# Reshaping a minibinder against ketosteroid isomerase

We began with a 92-residue minibinder that laid two helices across the strands of its target, a ketosteroid isomerase from Solitalea.

Target sequence: MSTASNKEIVNKVNALFAEGDTQTFLDYCSDNVKWGMVGSLALEGKEAIRKEMKSDEYPEPPHIVPNHVIADGDMVMSDGTLSMKKKDGTITNMAYCDVYQFADGKIVELTTYMVTLK

Starting binder: SETEEERRRRKALLLQFLRLAAMMYQQLREKLKKAKAGKPVKLYSGKLKGKYDPDKPYTPEEQEEIIKFLEEAIKNVRRFMRMLYAMLEEAS

The predicted pose of the binder on its target:
């Protein structure tokens, strides 16, 4: 799978996260995909990810503004900003960097670095 | 192969990622300092999210768990920053 194809997949995944389309995101993942949110959690496998993405605390999908996507071999990094709204109406603004590792055109690992903005 | 303009753009993007990593590193270190002082810290996601009341003192066991969690996160961010520096050097 070419570097350009991996970048295109990440662009699509950013849109899928904004739409809350967990199923289609997982279709781009390997069966044993890992998702680590640094300082937060580590998930292994599609079912664990699907379960975690069902959030009672954040009932709406995040509002995501992607910024840049850069590839280096089978690794793609994507940064941007997002906001999340809790049930009580509180809004949290964050900046993120997602690091995707690819194998055979599938996401095998996603590592998320996320910071709260004021 | 990569053109000079593409190389320049890649360096600029890597610097943006490094700025984000530095912000995360600073925020985690501030949380770690508070946790070591026995002060409440708020954890927004993950296994410890919502597990401990951010407005109450922690037991010694809770404090130790939070400190270990933050120390591991800091190690991961430092590893990410090292990767970004290596990629920046390759782009130079």
């Amino acid at each position: 799978m070419s570097t350009a194809s991996n970048k295109e997949i990440v662009n699509k995944v950013n849109a899928l996260f904004a739409e809350g389309d967990t199923q289609t995101f997982l279709d781009y993942c390997s069966d044993n995909v890992k998702w680590g949110m640094v300082g937060s959690l580590a998930l292994e496998g599609k079912e664990a990810i699907r379960k975690e993405m069902k959030s009672d605390e954040y009932p709406e999908p995040p509002h995501i503004v992607p910024n840049h996507v850069i590839a280096d071999g089978d690794m793609v990094m994507s940064d941007g900003t997002l906001s999340m709204k809790k049930k009580d109406g509180t809004i949290t603004n964050m900046a993120y960097c997602d690091v995707y590792q690819f194998a055979d055109g599938k996401i095998v690992e996603l590592t998320t670095y996320m910071v709260t903005l004021k | 192969s990569e053109t000079e303009e593409e190389r320049r753009r890649r360096k600029a993007l890597l610097l943006q990622f490094l700025r984000l990593a530095a912000m995360m590193y600073q925020q985690l270190r501030e949380k770690l300092k508070k946790a070591k002082a026995g002060k409440p810290v708020k954890l927004y996601s993950g296994k410890l999210k919502g597990k401990y009341d951010p407005d109450k003192p922690y037991t010694p066991e809770e404090q130790e768990e939070i400190i270990k969690f933050l120390e591991e996160a800091i190690k991961n961010v430092r590893r990410f920053m090292r990767m970004l520096y290596a990629m920046l050097e390759e782009a130079s």

The binder's first helix ran from target His68 and Ile70 across to Val115. Its second covered target Val38, Tyr113, Met77 and Met75, and the connecting loop reached target Ser40.

The structures, like the effects of each sequence change, were computed rather than measured. Each mutant was made from, and compared with, the best design so far, which we'll call the working design.

## 1. p.Phe80Ile

Binder Phe80, on the second helix, lay against target Met77, Cys97, Val99 and Tyr113. Versus the working design, the p.Phe80Ile mutant was predicted to be much the weaker binder. It could not be placed reliably, and Phe80 stayed. Isoleucine is hydrophobic too, but probably could not fill the ring's space.

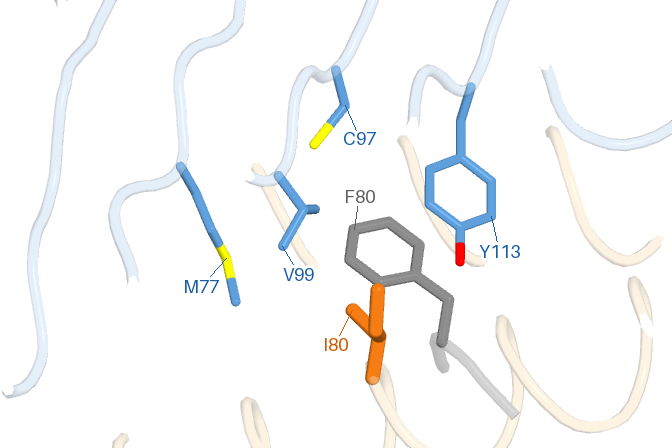
Binder p.Phe80Ile, with the old side chain gray, the new one orange, and target Met77, Cys97, Val99 and Tyr113 blue. Each close-up shows one of several predicted models, with close polar atoms joined by dashes; only those that persist from model to model count as bonds in the text.

## 2. p.Leu84Val

One turn along, binder Leu84 rested on target Met77. The predicted affinity with p.Leu84Val roughly equalled that of the working design. Valine only grazed Met77, and some packing elsewhere fell away, as did a possible repulsion between binder Glu90 and target Asp72. The shorter side chain apparently sufficed, but was not adopted.

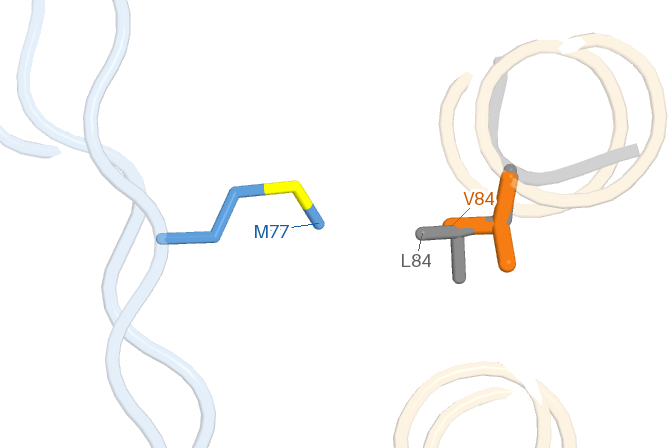
Binder p.Leu84Val beside target Met77.

## 3. p.Asn76Phe and p.Met87Leu

On the same helix, binder Asn76 touched target Val38, while binder Met87 met target Asp72, Met75 and Met77. Together, p.Asn76Phe and p.Met87Leu produced looser predicted binding, and both were dropped. Phenylalanine merely brushed target Tyr113, leucine scarcely reached Asp72 and Met77, and binder Phe80 lost Met77. Thinner packing may explain this, though we cannot blame either substitution alone.

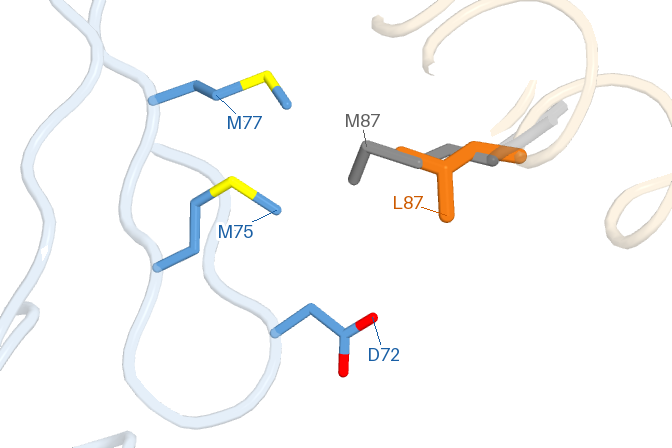
Binder p.Met87Leu with target Asp72, Met75 and Met77.

## 4. p.Tyr44His

Out in the loop, binder Tyr44 made only glancing contact with target Tyr58. In the modelling, p.Tyr44His appeared to compromise binding severely. No dependable arrangement emerged, and tyrosine stayed. Its faint contact did not explain so large an effect.

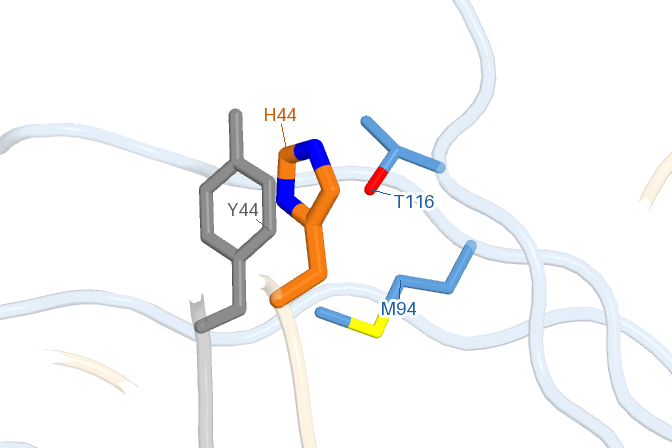
Binder p.Tyr44His overlaid on the earlier design's pose, with target Met94 and Thr116.

## 5. p.Gln27Glu

On the first helix, binder Gln27 leaned on target Val115 and hydrogen-bonded to the Thr116 backbone. After p.Gln27Glu, the binder was expected to bind about as before. Glutamate lost the bond and hardly reached Val115, suggesting that neither contact was essential in this design. Glutamine stayed.

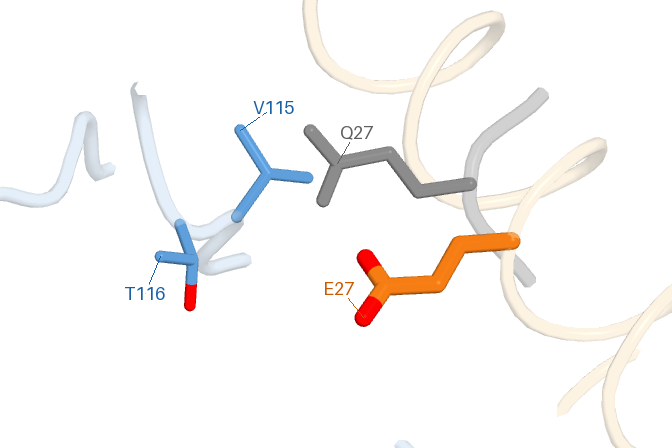
Binder p.Gln27Glu with target Val115 and Thr116.

## 6. p.Leu20Lys

Binder Leu20, midway along the first helix, covered target Ala95, Tyr96, Cys97 and Tyr113. Put simply, p.Leu20Lys was predicted to make the binder stick less tightly. Its placement became uncertain, perhaps because a charge is costly to bury against such a nonpolar patch. Leucine was retained.

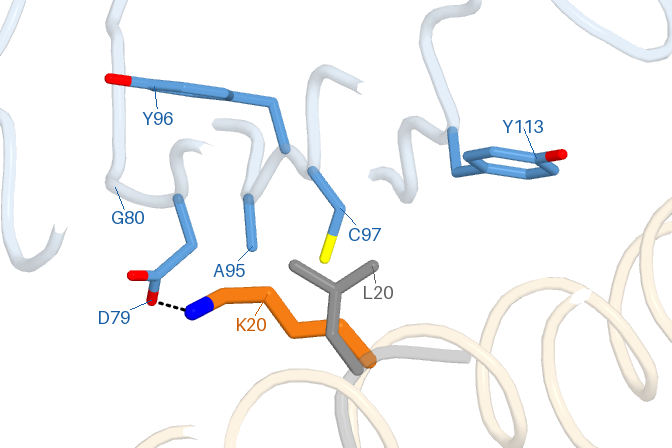
Binder p.Leu20Lys with target Asp79, Ala95, Tyr96, Cys97 and Tyr113.

## 7. p.Phe17Ile and p.Phe80Tyr

Binder Phe17, on the first helix, contacted target Ile70, Met77, Asp79 and Cys97, sharing Met77 and Cys97 with binder Phe80. Versus the working design, the mutant with p.Phe17Ile and p.Phe80Tyr was computed to be far weaker. It had no convincing fit and was discarded. Removing one ring and adding a hydroxyl to the other could each have disturbed the shared packing.

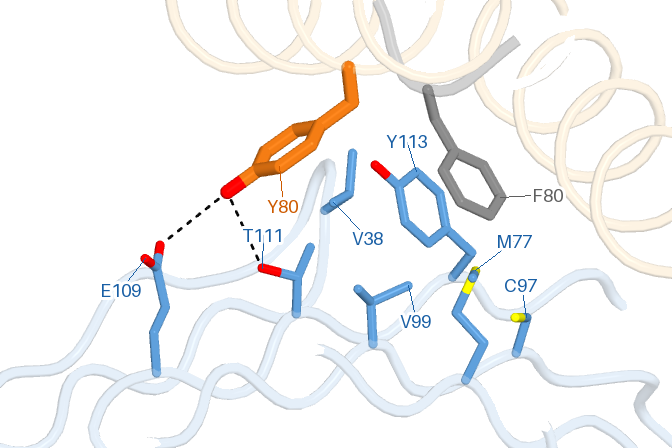
Binder p.Phe80Tyr with target Met77, Cys97, Val99 and Tyr113 among its neighbours.

## 8. p.Phe17His and p.Phe80Arg

The same binder rings, flanking target Met77 and Cys97, now received p.Phe17His and p.Phe80Arg. The predicted affinity trailed far behind that of the working design. With no reliable complex to inspect, we can only suspect that polar groups suited this greasy surface poorly. Neither substitution was kept.

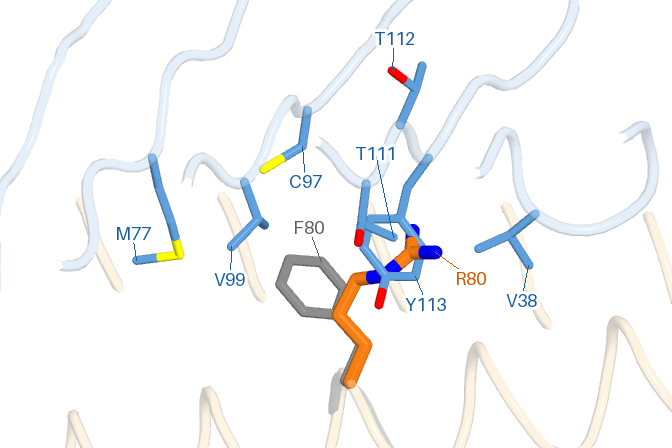
Binder p.Phe80Arg overlaid on the earlier design's pose, near target Met77, Cys97, Val99 and Tyr113.

## 9. p.Val77Lys

Binder Val77, on the second helix, sat against target Tyr113. Compared with the working design, p.Val77Lys produced much looser predicted binding. The binder's position was left unresolved, plausibly because a long, charged side chain could not fit where compact valine had. Valine remained.

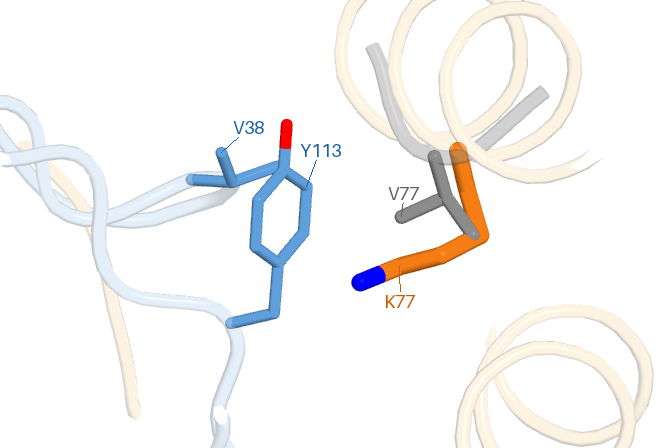
Binder p.Val77Lys overlaid on the earlier design's pose, with target Val38 and Tyr113.

## 10. p.Phe80Glu

Recall that binder Phe80 spanned target Met77, Cys97, Val99 and Tyr113. By computation, p.Phe80Glu appeared to weaken binding greatly. The mutant gave no trustworthy complex and was set aside. A carboxylate here would presumably give up its water with no positive partner in return.

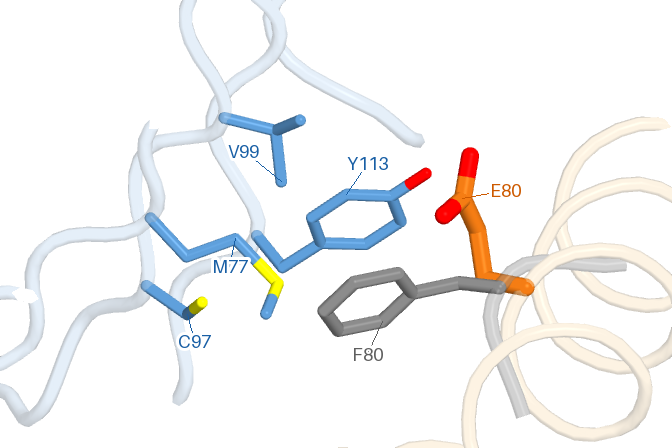
Binder p.Phe80Glu overlaid on the earlier design's pose, with target Met77, Cys97, Val99 and Tyr113.

## 11. p.Asn76Thr

Binder Asn76, next to target Val38, was now changed on its own. After p.Asn76Thr, the binder was predicted to bind tighter, and this became the working design. Threonine kept Val38 and added target Tyr113. Its small, methyl-bearing branch probably suited that nonpolar pair better than an amide did.

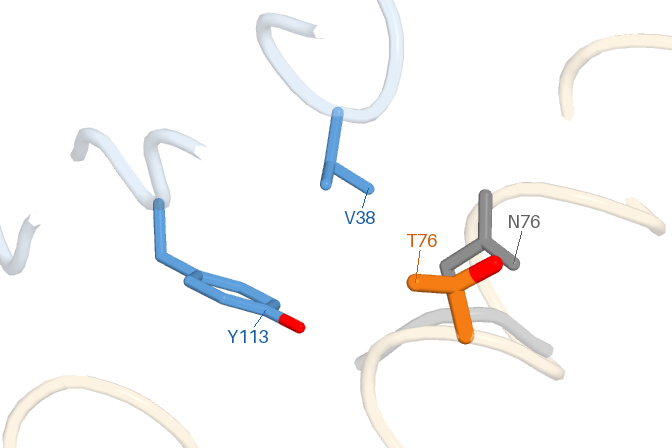
Binder p.Asn76Thr with target Val38 and Tyr113.

## 12. p.Met24Ser

Binder Met24 stretched from the first helix to target Val38, Tyr113 and Val115. Put simply, p.Met24Ser made the modelled binder stick more tightly, and it was carried forward.

Serine traded that packing for a hydrogen bond to the backbone of target Met114. Binder Arg10 gained packing with target Ile70, and binder Phe17 with target Ser78, while binder Leu20 exchanged target Cys97 and Tyr113 for Asp79. A small hydroxyl may have satisfied an exposed backbone group while letting the helix resettle.

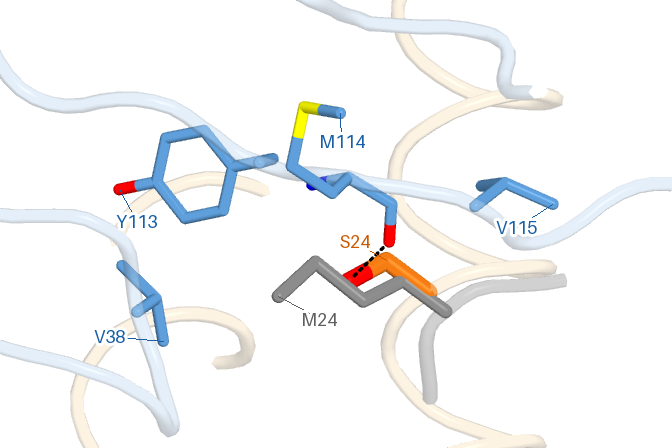
Binder p.Met24Ser with target Val38, Tyr113, Met114 and Val115.

## 13. p.Gln27Leu

Binder Gln27 still touched target Val115 and bonded to the Thr116 backbone. Versus the working design, the p.Gln27Leu mutant was predicted to be a far weaker binder, so glutamine stayed.

Leucine kept Val115 but lost the bond, and binder Ser24 lost its own bond to target Met114, although the loop gained contacts. Glutamate had shed the Thr116 bond harmlessly in an earlier design, so lost polarity or the disturbance to Ser24 seemed the likelier cause.

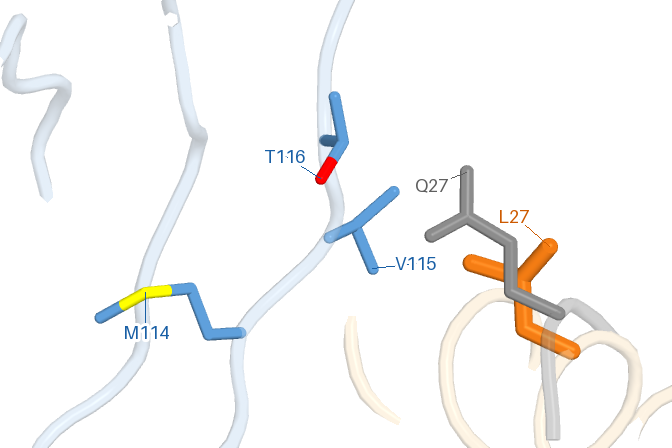
Binder p.Gln27Leu with target Met114, Val115 and Thr116.

## 14. p.Phe17Lys

Binder Phe17 now lay over target Ile70, Met77, Ser78, Asp79 and Cys97. The affinity computed for p.Phe17Lys trailed that of the working design, and the ring stayed. Lysine still reached Ile70, Met77 and Cys97, formed a salt bridge with Asp79, and bonded to the backbone of target His68. Those gains probably did not repay burying a charge and losing a broad aromatic face.

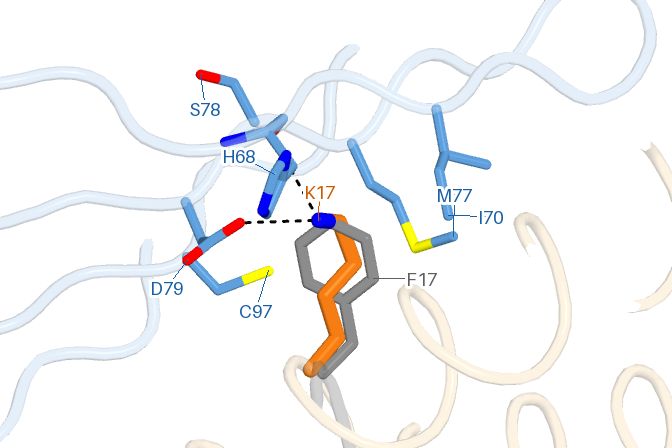
Binder p.Phe17Lys with target His68, Ile70, Met77, Ser78, Asp79 and Cys97.

## 15. p.Arg10Tyr and p.Gln16Asn

On the first helix, binder Arg10 touched target Ile70, bonded to the Ala71 backbone and formed a salt bridge with Asp72. Binder Gln16 just skimmed target His68. Together, p.Arg10Tyr and p.Gln16Asn produced tighter predicted binding, and both entered the working design.

Tyrosine kept only Ile70, while asparagine hydrogen-bonded to target Asp79. In the loop, binder Lys42 left target Lys86 for a salt bridge with Glu57, and binder Tyr44 gained packing with target Leu41 and a backbone bond with Ser40. Any of these might have helped, so neither substitution earned sole credit.

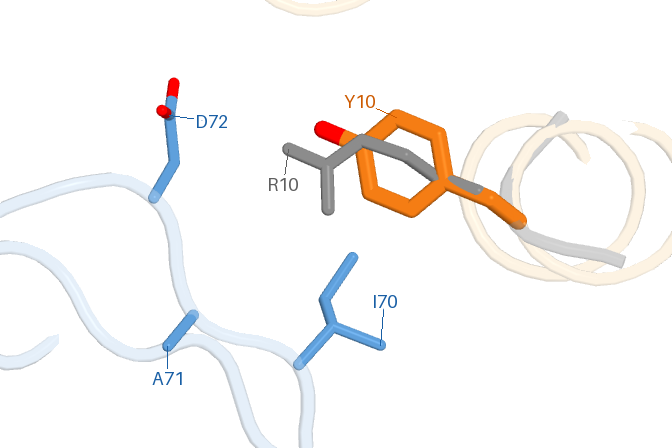
Binder p.Arg10Tyr with target Ile70, Ala71 and Asp72.

## 16. p.Phe80Val

Binder Phe80 still bridged target Met77, Cys97, Val99 and Tyr113. In the prediction, p.Phe80Val appeared to compromise binding badly, and it was rejected. Of those partners, valine held only Tyr113. As with isoleucine, hydrophobicity without the ring's reach seemed insufficient.

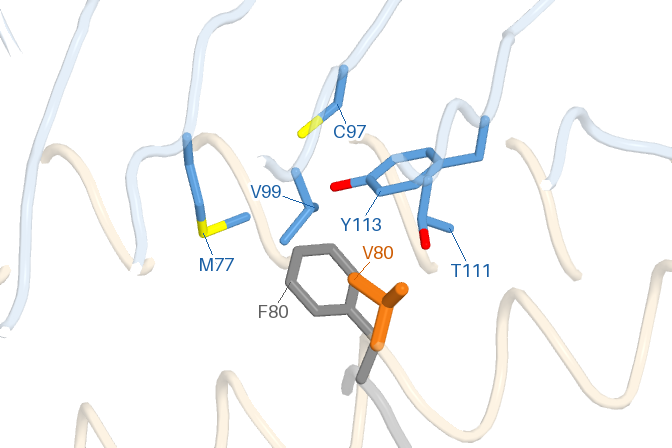
Binder p.Phe80Val with target Met77, Cys97, Val99, Thr111 and Tyr113.

## 17. p.Lys31Tyr

Late in the first helix, binder Lys31 hydrogen-bonded to the backbone of target Gly39. After p.Lys31Tyr, the binder was expected to bind more loosely, so lysine stayed. Tyrosine lost that bond and only grazed target Thr116. The loop also lost its salt bridge to target Glu57 and bonds to the Ser40 and Ala42 backbones, suggesting that lysine had helped position this region.

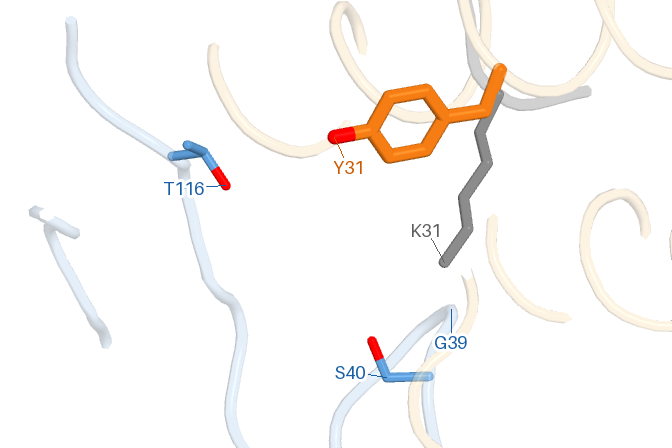
Binder p.Lys31Tyr with target Gly39, Ser40 and Thr116.

## 18. p.Leu84Ala

Binder Leu84 still rested on target Met77. Put simply, p.Leu84Ala was predicted to make the binder stick far less tightly. No credible placement remained, and leucine was kept. Since valine had been tolerated earlier, alanine may have fallen below the bulk needed to support the packing here.

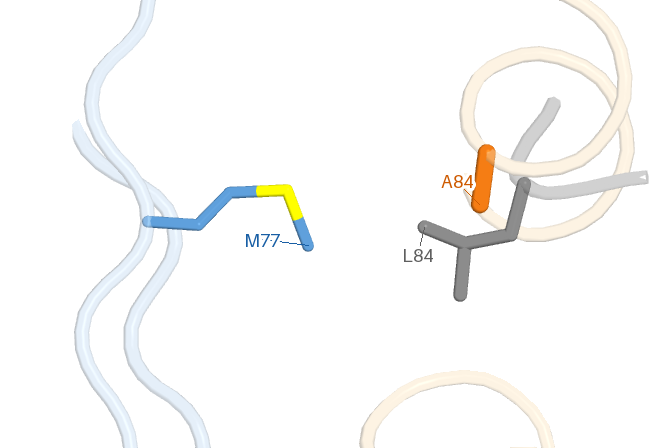
Binder p.Leu84Ala beside target Met77.

## What this target wanted

The best design was mutant 15, carrying p.Arg10Tyr, p.Gln16Asn, p.Met24Ser and p.Asn76Thr. It was predicted to bind far better than the starting design, with a confidently modelled interface.

Final binder: SETEEERRRYKALLLNFLRLAAMSYQQLREKLKKAKAGKPVKLYSGKLKGKYDPDKPYTPEEQEEIIKFLEEAIKTVRRFMRMLYAMLEEAS

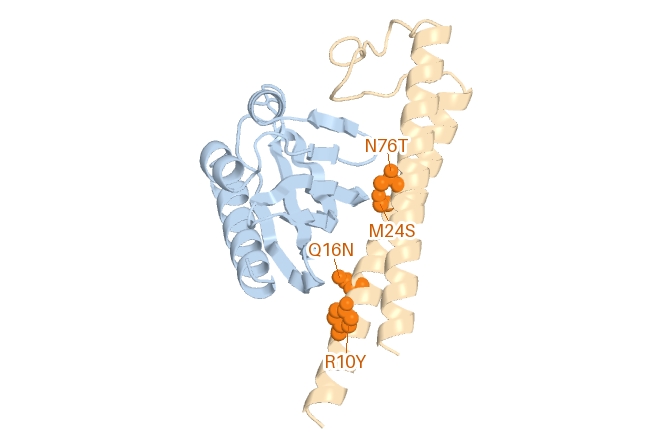
The final complex, with the target pale blue, the binder pale orange, and side chains that differ from the start as orange spheres.

So what should we take away? The predictions favored a hydrophobic centre over target Met77, Cys97, Val99 and Tyr113. On the binder, that meant phenylalanine at 80 and 17, nonpolar side chains at 20 and 77, and at least valine's bulk at 84.

Around that centre, they favored compact threonine at binder position 76, and polar side chains facing the target's backbone: serine at 24, glutamine at 27 and lysine at 31. They also favored binder Tyr10 and Asn16, tested only together, and keeping Tyr44 in the loop.

They disfavored charges in the centre, even with a salt bridge on offer, along with smaller side chains at binder position 80, alanine at 84, leucine at 27 and tyrosine at 31.